A methionine in a loop of the target, a bacterial mRNA interferase, lay between a proline and a tryptophan, and was contacted by both the heavy chain (HC) and light chain (LC) of an antibody Fv. All structures and all gains, losses and neutral effects described here were computed, not measured.

Target sequence: MTKKSFPKRYEIFYADLNPTIGSEIKKVRPVVIISQNEMNKYLKTVVVCPLTSKLHPMWKSRIQIECAKTQSEIAIDQIRTISKQRLKKKIDSLAPDISAQLRFIITEMYGE

Starting Fv: VH: QVQLQQPGTELVKPGASVKLSCKASGYTFTKYNMHWVKQRPGQGLEWIGHIFPFNGLTNYNEKFKRMATLTVDKSSSTAYMQLSSLTSEDSAVYYCARPDENLIHGGMYWGQGTSVTVSS VL: EIQMTQTTSSLSASLGDRVTISCRASQDIDGYLNWYQQKPDGTVKLLIYYAKSLQSGVPSRFSGSGSGTDYSLTISNLEQEDIATYFCQQDDSIPLTFGGGTKLEIK

This is the structural model for those sequences.
């Protein structure tokens, strides 16, 4: 039985983030899918947080992780909708407890 | 309320090691990085490094990489910094600090500091 | 490594004065600059984050300004409790670095 493949929530893909403007995170780099799977299945876009190796360890919007043997941060302050066409290879998935931390920080940034 | 509790003083002999503690309370310990800062009189403040208590990942200032080791004990909500092979230049106040109560941009909330004296 | 410079190491002023403390970064830090107050007993408190944002609970007589490489902390209506050393600190990149501090005395 063939299941229609789509990027799943909390999976990490390389993605081409170019072109960008200003302080937006650019280049081909890892991103983590944060949109719900029903959106990921049916829409042409996904919502992601990029990963970066330029660390800001005093920022509450950043989660320290190791990805592809590189010290990185999930940059929640850089949430971005991208086309699925920007996604390249899947490289990892977030653990459930990191995923919970990510949801908590998103709520702190956008909730009241 | 958020507290970072540090012992007031430590007396240590040259060449020895010391393990400094920073007990966190009033927040979820694993949520945010813990930073360590050194202050010598007349030398200002130097960032030593940080640890993410959730997964134990560390980053160190290159100056301190060979003598400082950061660890955490999640069960006691305590961060530790071990300083090894101490010299008189390591006599200083050592602070632990976490991100302060603001949203996404920097700033630290500081412990009271531990005064370390290295004397022969 | 970004070097932070506070050229004034000590500063003497009278109660009620307005003082300005300067801080220069060795490169553009895009406003990622914090100001701390260290009291004589060693207690450190955040005053200003992201160059200009006043931390909750800090009196409005404190303000931050600047951009790029040049930043300032201004204290208006100086009070006795403002006797302290003031440090700037960049958080644009690791290693995190601090200015040398400016000691404020009230004559």
């Amino acid at each position: 039985m063939t299941k229609k493949s789509f990027p799943k929530r909390y999976e990490i893909f390389y993605a081409d983030l170019n072109p960008t403007i200003g302080s937006e995170i650019k280049k081909v780099r890892p991103v983590v899918i944060i949109s719900q799977n029903e959106m990921n299945k049916y829409l042409k876009t996904v919502v992601v947080c990029p990963l970066t190796s330029k660390l800001h360890p005093m920022w509450k919007s950043r989660i320290q992780i190791e990805c592809a043997k590189t010290q990185s941060e999930i940059a929640i302050d850089q949430i971005r909708t991208i086309s699925k066409q920007r996604l390249k290879k899947k490289i990892d998935s977030l653990a459930p407890d990191i995923s919970a931390q990510l949801r908590f920080i998103i709520t702190e940034m956008y909730g009241e | 309320q958020v507290q970072l509790q540090q012992p007031g003083t430590e007396l240590v002999k040259p060449g020895a090691s010391v393990k400094l503690s920073c007990k966190a309370s009033g927040y979820t310990f694993t949520k945010y990085n813990m930073h360590w800062v050194k202050q010598r009189p007349g030398q200002g403040l130097e960032w030593i490094g940080h640890i993410f208590p959730f997964n134990g990942l560390t980053n160190y200032n290159e100056k301190f990489k060979r003598m400082a080791t950061l660890t955490v004990d999640k069960s006691s909500s305590t961060a530790y910094m071990q300083l090894s092979s101490l010299t008189s230049e390591d006599s200083a106040v050592y602070y632990c600090a976490r991100p302060d109560e603001n949203l996404i941009h920097g700033g630290m909330y500081w412990g009271q500091g531990t005064s370390v004296t290295v004397s022969s | 490594e970004i070097q932070m410079t506070q050229t004034t190491s000590s500063l003497s002023a009278s109660l009620g004065d307005r003082v300005t403390i300067s801080c220069r970064a060795s490169q553009d830090i895009d406003g990622y600059l914090n100001w701390y107050q260290q009291k004589p007993d060693g207690t450190v408190k955040l005053l200003i984050y992201y160059a200009k944002s006043l931390q909750s609970g800090v009196p409005s007589r404190f303000s931050g300004s600047g951009s790029g490489t040049d930043y300032s902390l201004t204290i208006s209506n100086l009070e006795q409790e403002d006797i302290a050393t003031y440090f700037c600190q960049q958080d644009d990149s690791i290693p995190l670095t601090f200015g040398g501090g400016t000691k404020l005395e009230i004559k």

Numbering ran sequentially along each chain. The methionine, target Met58, met CDR-H3 and CDR-L3, while CDR-H2 covered the target strand around Gln64 and the helix around Ile98. Each mutant was built on and compared with the parent, the best design up to that point.

## Mutant 1: HC Ile104Leu

HC Ile104, in CDR-H3, only grazed target Ser61. The Ile104Leu mutant was predicted to bind about as tightly as the parent, which was retained. Leucine brushed target Trp59, Ser61, Asp77 and Met109, and HC Leu57 lost target Gln71. Such glancing contacts probably gave neither isomer an advantage.

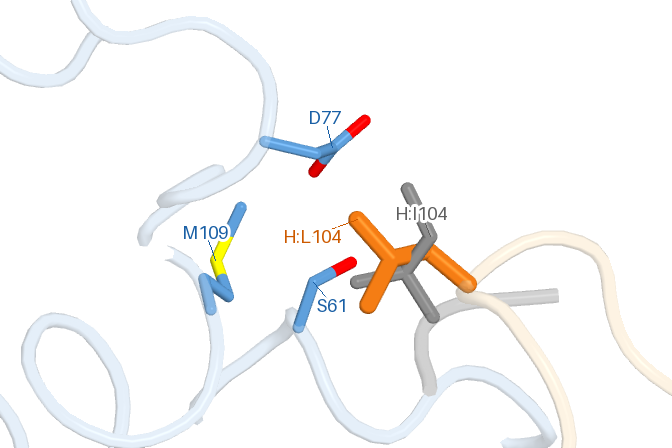
HC Ile104Leu with target Ser61, Asp77 and Met109; the old side chain is gray, the new one orange and the target blue. In every panel, a dashed line is a polar contact in that particular model; the text follows the consensus of the predictions, so the two can differ.

## Mutant 2: HC Pro99Tyr

HC Pro99, in CDR-H3, rested against target Met58 and Lys60. The predicted change for Pro99Tyr was a large decrease in binding, and the edit was dropped. The mutant could not be placed reliably on the target. Proline's compact, backbone-restraining ring may have suited this spot better than a bulky aromatic.

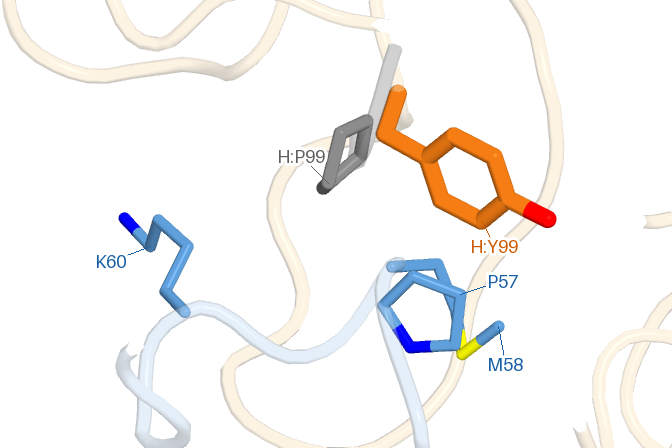
HC Pro99Tyr with target Pro57, Met58 and Lys60.

## Mutant 3: HC Phe54Leu

HC Phe54, in CDR-H2, lay against Asp97 and Ile98 of the target helix. Modelled binding of Phe54Leu was stronger, and it became the parent. Leucine kept both contacts and added target Gln101, suggesting that a smaller, branched side chain fitted the helix better than a flat ring.

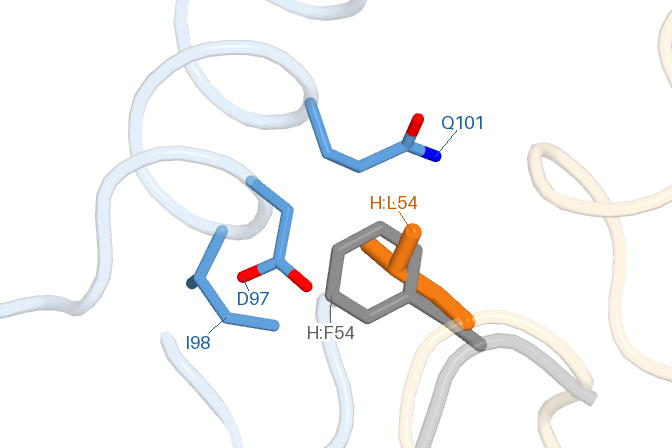
HC Phe54Leu with target Asp97, Ile98 and Gln101.

## Mutant 4: HC Leu103Val

HC Leu103, in CDR-H3, contacted target Glu108. Leu103Val was a predicted improvement and was carried forward. The backbones of HC Val103 and Asp100 now hydrogen-bonded to target Lys60, and HC Pro99 regained contact with it. The shorter side chain may have let the loop settle around this lysine, even though the like-charged HC Arg98 also came close.

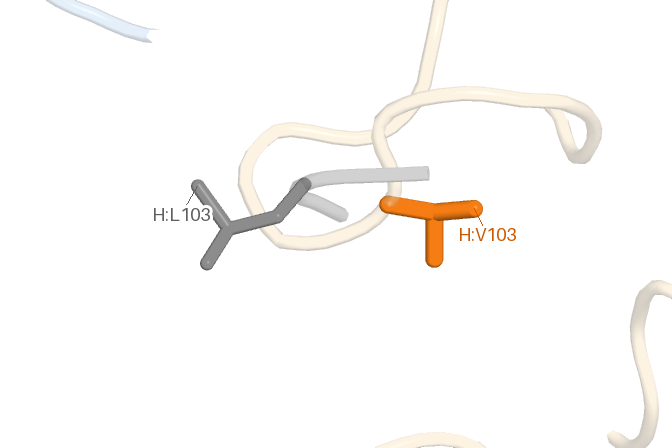
HC Leu103Val, with the old binder laid onto the new pose and no target residue near enough to be drawn.

## Mutant 5: HC Leu57Asn

HC Leu57, in CDR-H2, touched target Ile65. Leu57Asn made for an essentially unchanged binder in the prediction, so the parent stayed. Asparagine contacted target Gln64 and hydrogen-bonded to Gln71, while HC Phe52 lost target Ile63. The polar gain plausibly offset the lost nonpolar contacts.

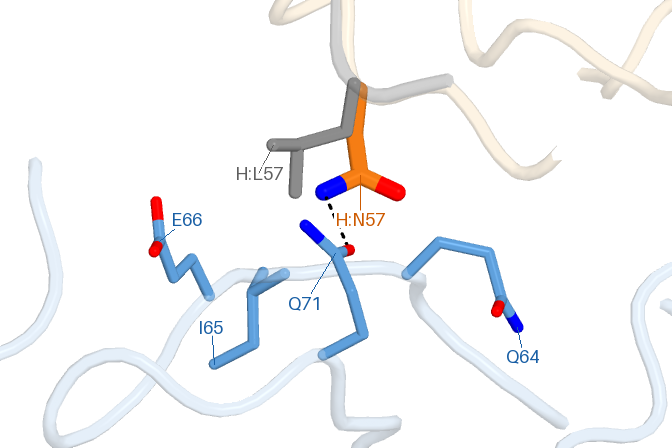
HC Leu57Asn with target Gln64, Ile65, Glu66 and Gln71.

## Mutant 6: HC Phe52Leu + HC Pro99Glu

HC Phe52, in CDR-H2, spanned target Ile63, Gln64 and Gln101, and HC Pro99 met target Met58 and Lys60. The predicted outcome was a large loss of affinity, and neither edit was kept. No dependable binding pose emerged. The edits could not be separated, although the result echoed the earlier replacement of Pro99.

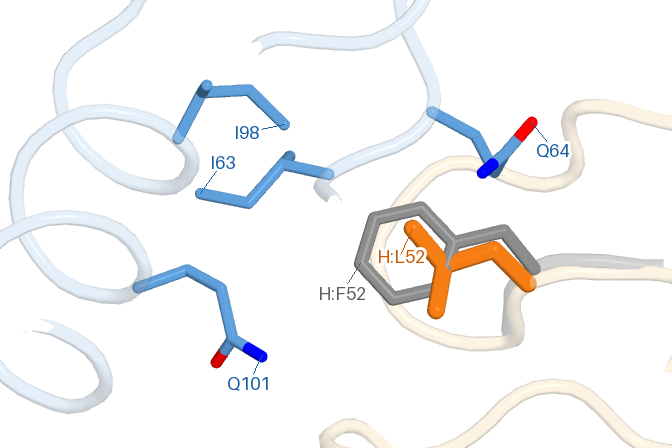
HC Phe52Leu, laid onto the parent's pose, with target Ile63, Gln64, Ile98 and Gln101.

## Mutant 7: HC Ile104Tyr

HC Ile104 now shared a backbone-to-backbone hydrogen bond with target Lys60. The Ile104Tyr complex was computed to be about as tight as that of the parent, which stood. Tyrosine kept the bond, lay against target Lys60 and Met109, and hydrogen-bonded to Glu108. HC Asn59 gained a bond to target Gln71, but HC Val103 lost its bond to target Lys60 and HC His105 left target Asp77. Gains and losses apparently cancelled.

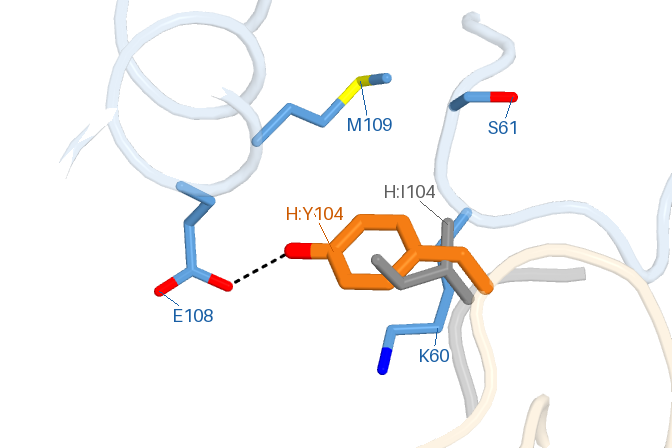
HC Ile104Tyr with target Lys60, Ser61, Glu108 and Met109.

## Mutant 8: HC His50Leu + HC Phe52Asn

In CDR-H2, HC His50 touched target Pro57 and Gln64, and HC Phe52 covered target Ile63, Gln64 and Gln101. Predicted binding fell sharply, and the pair was discarded. Leucine kept only Pro57. Asparagine stayed against Gln64 and hydrogen-bonded to its backbone, but gave up Ile63 and Gln101. Removing both rings probably cost more packing than the new bond repaid, though each edit's share was unknown.

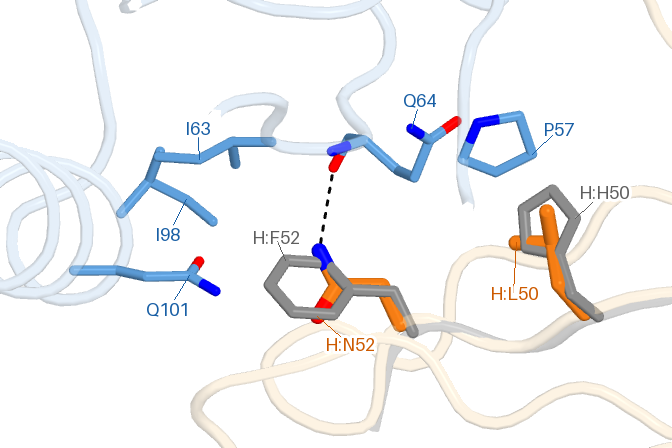
HC His50Leu + HC Phe52Asn with target Pro57, Ile63, Gln64, Ile98 and Gln101.

## Mutant 9: LC Asp91Leu

LC Asp91, in CDR-L3, sat against target Met58. Modelled binding of Asp91Leu was weaker than that of the parent, and it was not adopted. Leucine still met Met58, but HC His50 lost target Gln64 and HC Pro99 lost target Lys60, while HC Val103 gained backbone bonds. A nonpolar side chain might have seemed a natural match for methionine, yet this one appeared to disturb the heavy chain's fit.

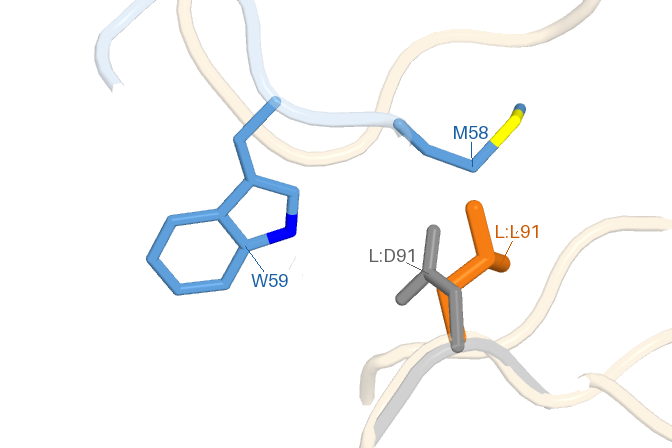
LC Asp91Leu with target Met58 and Trp59.

## Mutant 10: HC Gly107Asp

HC Gly107, in CDR-H3, made only marginal contact with target Met58. Gly107Asp was a large predicted regression, leaving the parent in place. Aspartate found no lasting partner on the target, and HC Tyr32 and Pro99 both lost target Lys60. The loop may have needed glycine's small size or backbone freedom.

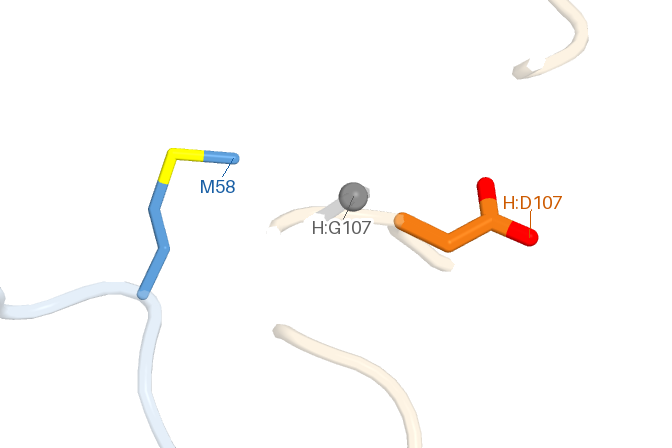
HC Gly107Asp with target Met58.

## Mutant 11: HC Gly106Phe

HC Gly106, also in CDR-H3, skimmed target Met58 and Trp59. Gly106Phe made for a much worse binder in the model and was set aside. The ring lay against Trp59, and LC Asp91 gained a hydrogen bond to that residue, while HC His105 lost target Asp77. These contacts did not explain so large a drop; strain in the loop was one possibility.

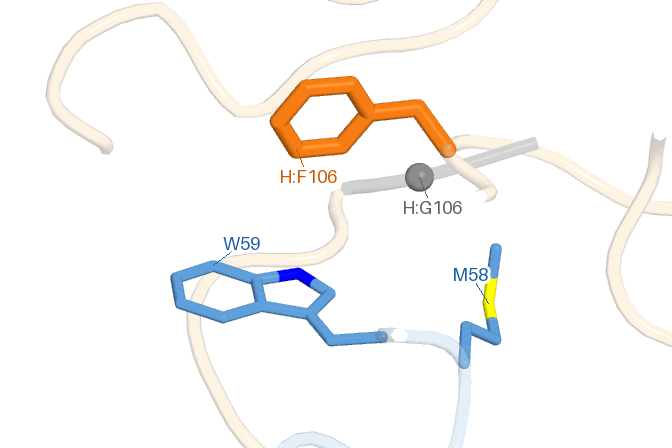
HC Gly106Phe with target Met58 and Trp59.

## Mutant 12: HC Gly106Ile

The same glycine, at the edge of target Met58 and Trp59, was changed to isoleucine. The prediction was a large loss of affinity, and glycine was kept. Isoleucine only brushed Met58, and HC Pro99 and Asp100 lost their hold on target Lys60. Together with phenylalanine, this suggested that the loop could not take a bulky side chain here without distortion.

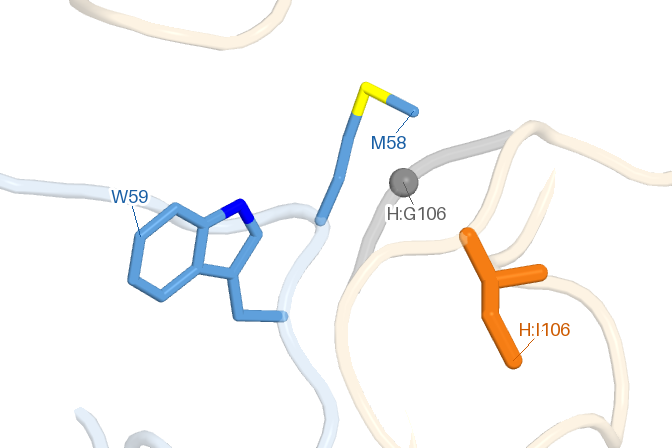
HC Gly106Ile with target Met58 and Trp59.

## Mutant 13: LC Asn34Glu + LC Asp91His

LC Asn34, in CDR-L1, lightly touched target Met58, and LC Asp91 rested against it. The mutant was predicted to bind more tightly and became the parent. Glutamate remained peripheral, whereas histidine kept Met58 and both contacted and hydrogen-bonded to target Trp59. A polar ring could offer packing and bonding together, as leucine could not, but neither edit was tested alone.

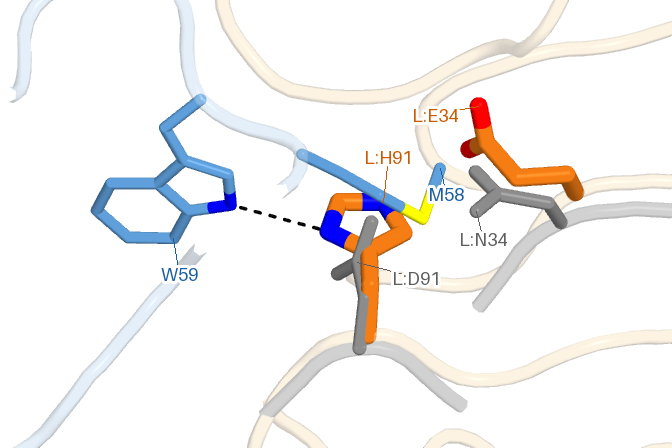
LC Asn34Glu + LC Asp91His with target Met58 and Trp59.

## Mutant 14: HC Ile104Gln + LC His91Ser

HC Ile104 was bonded through its backbone to target Lys60, and LC His91 engaged target Met58 and Trp59. Computed binding decreased, so both edits were dropped. Glutamine preserved the backbone bond. Serine kept Met58 and bonded to Trp59 through its own backbone, but no longer lay against it, and HC His105 lost packing with target Ser61. Since position 104 had tolerated other residues, the missing histidine ring was the likelier cause, though this was not isolated.

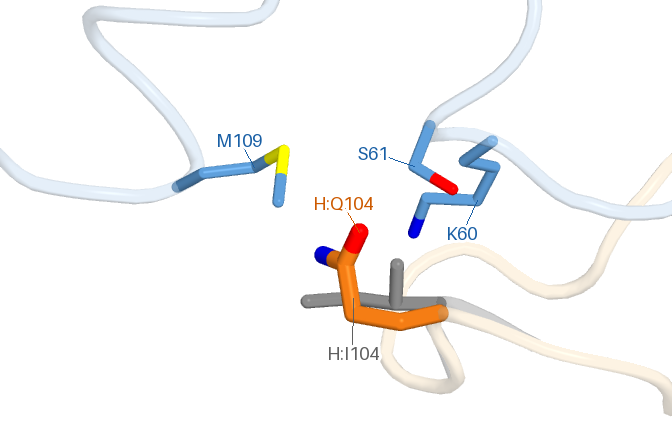
HC Ile104Gln with target Lys60, Ser61 and Met109.

## Mutant 15: HC Leu54Tyr

HC Leu54 contacted target Asp97, Ile98 and Gln101. Predicted binding of Leu54Tyr was weaker, and leucine stayed. Tyrosine kept Asp97 and Ile98 and hydrogen-bonded to the Asp97 backbone but, like the original phenylalanine, missed Gln101. Fit against the helix seemed to matter more than an added bond.

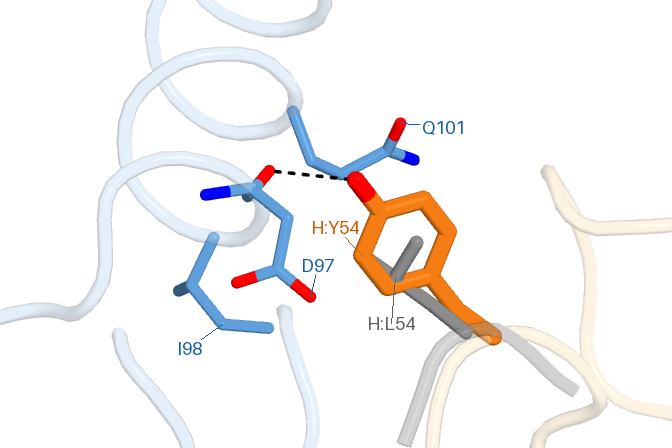
HC Leu54Tyr with target Asp97, Ile98 and Gln101.

## Mutant 16: HC Gly107Asn + LC Asp92Gly

HC Gly107 grazed target Met58, and the backbone of LC Asp92, in CDR-L3, hydrogen-bonded to target His56. The pair was a large predicted regression and was not kept. Asparagine stayed marginal to Met58, and the new glycine lost the bond, only skimming target Lys54 and His56. HC Pro99 also lost target Lys60, as it had with Gly107Asp. That pointed again to a displaced CDR-H3, although either edit could have contributed.

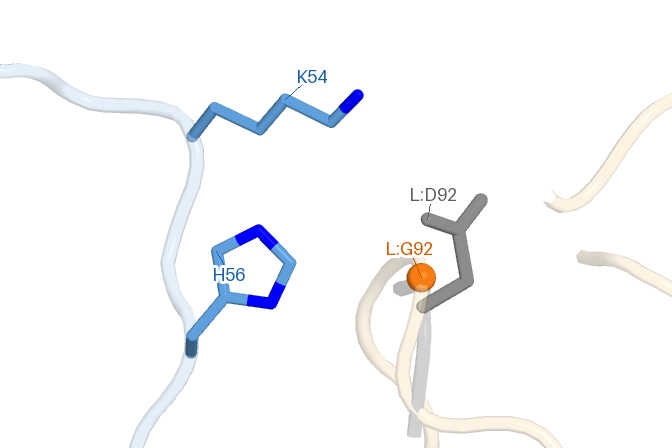
LC Asp92Gly with target Lys54 and His56.

## Final design and site preferences

The best design was mutant 13, carrying HC Phe54Leu + HC Leu103Val + LC Asn34Glu + LC Asp91His. It was predicted to bind far better than the starting Fv, and its interface was modelled with confidence.

Final Fv: VH: QVQLQQPGTELVKPGASVKLSCKASGYTFTKYNMHWVKQRPGQGLEWIGHIFPLNGLTNYNEKFKRMATLTVDKSSSTAYMQLSSLTSEDSAVYYCARPDENVIHGGMYWGQGTSVTVSS VL: EIQMTQTTSSLSASLGDRVTISCRASQDIDGYLEWYQQKPDGTVKLLIYYAKSLQSGVPSRFSGSGSGTDYSLTISNLEQEDIATYFCQQHDSIPLTFGGGTKLEIK

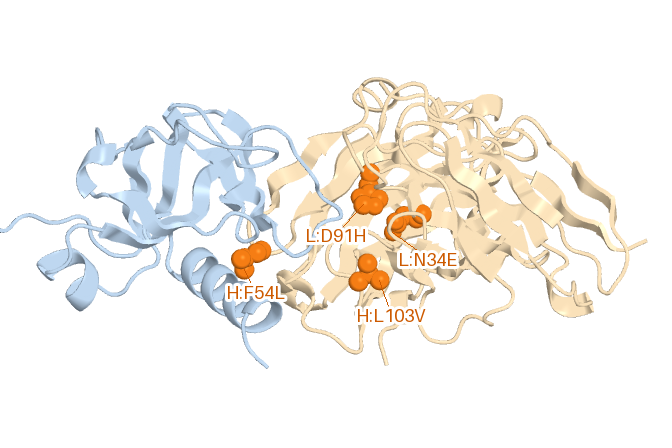
The whole final complex, with the target pale blue, the binder pale orange and side chains that differ from the start as orange spheres.

The target loop from Pro57 to Lys60 was the core of the interface. HC Asn33 and His35 bonded to the Pro57 backbone, HC Pro99 and Met108 and LC Gln89, His91 and Leu96 surrounded Met58, and the CDR-H3 backbone held Lys60. Here the predictions favored proline at HC 99, the shorter valine at HC 103, glycines at HC 106 and 107, and a polar ring at LC 91, tested alongside LC Glu34.

Against the target helix, the predictions favored leucine over aromatics at HC 54. Paired edits suggested, less firmly, keeping the rings of HC His50 and Phe52 over target Gln64, and keeping LC Asp92. HC 57 and 104 tolerated substitutions without clear gain. The main changes to avoid were replacing the CDR-H3 proline or glycines, and giving up close packing for an extra hydrogen bond.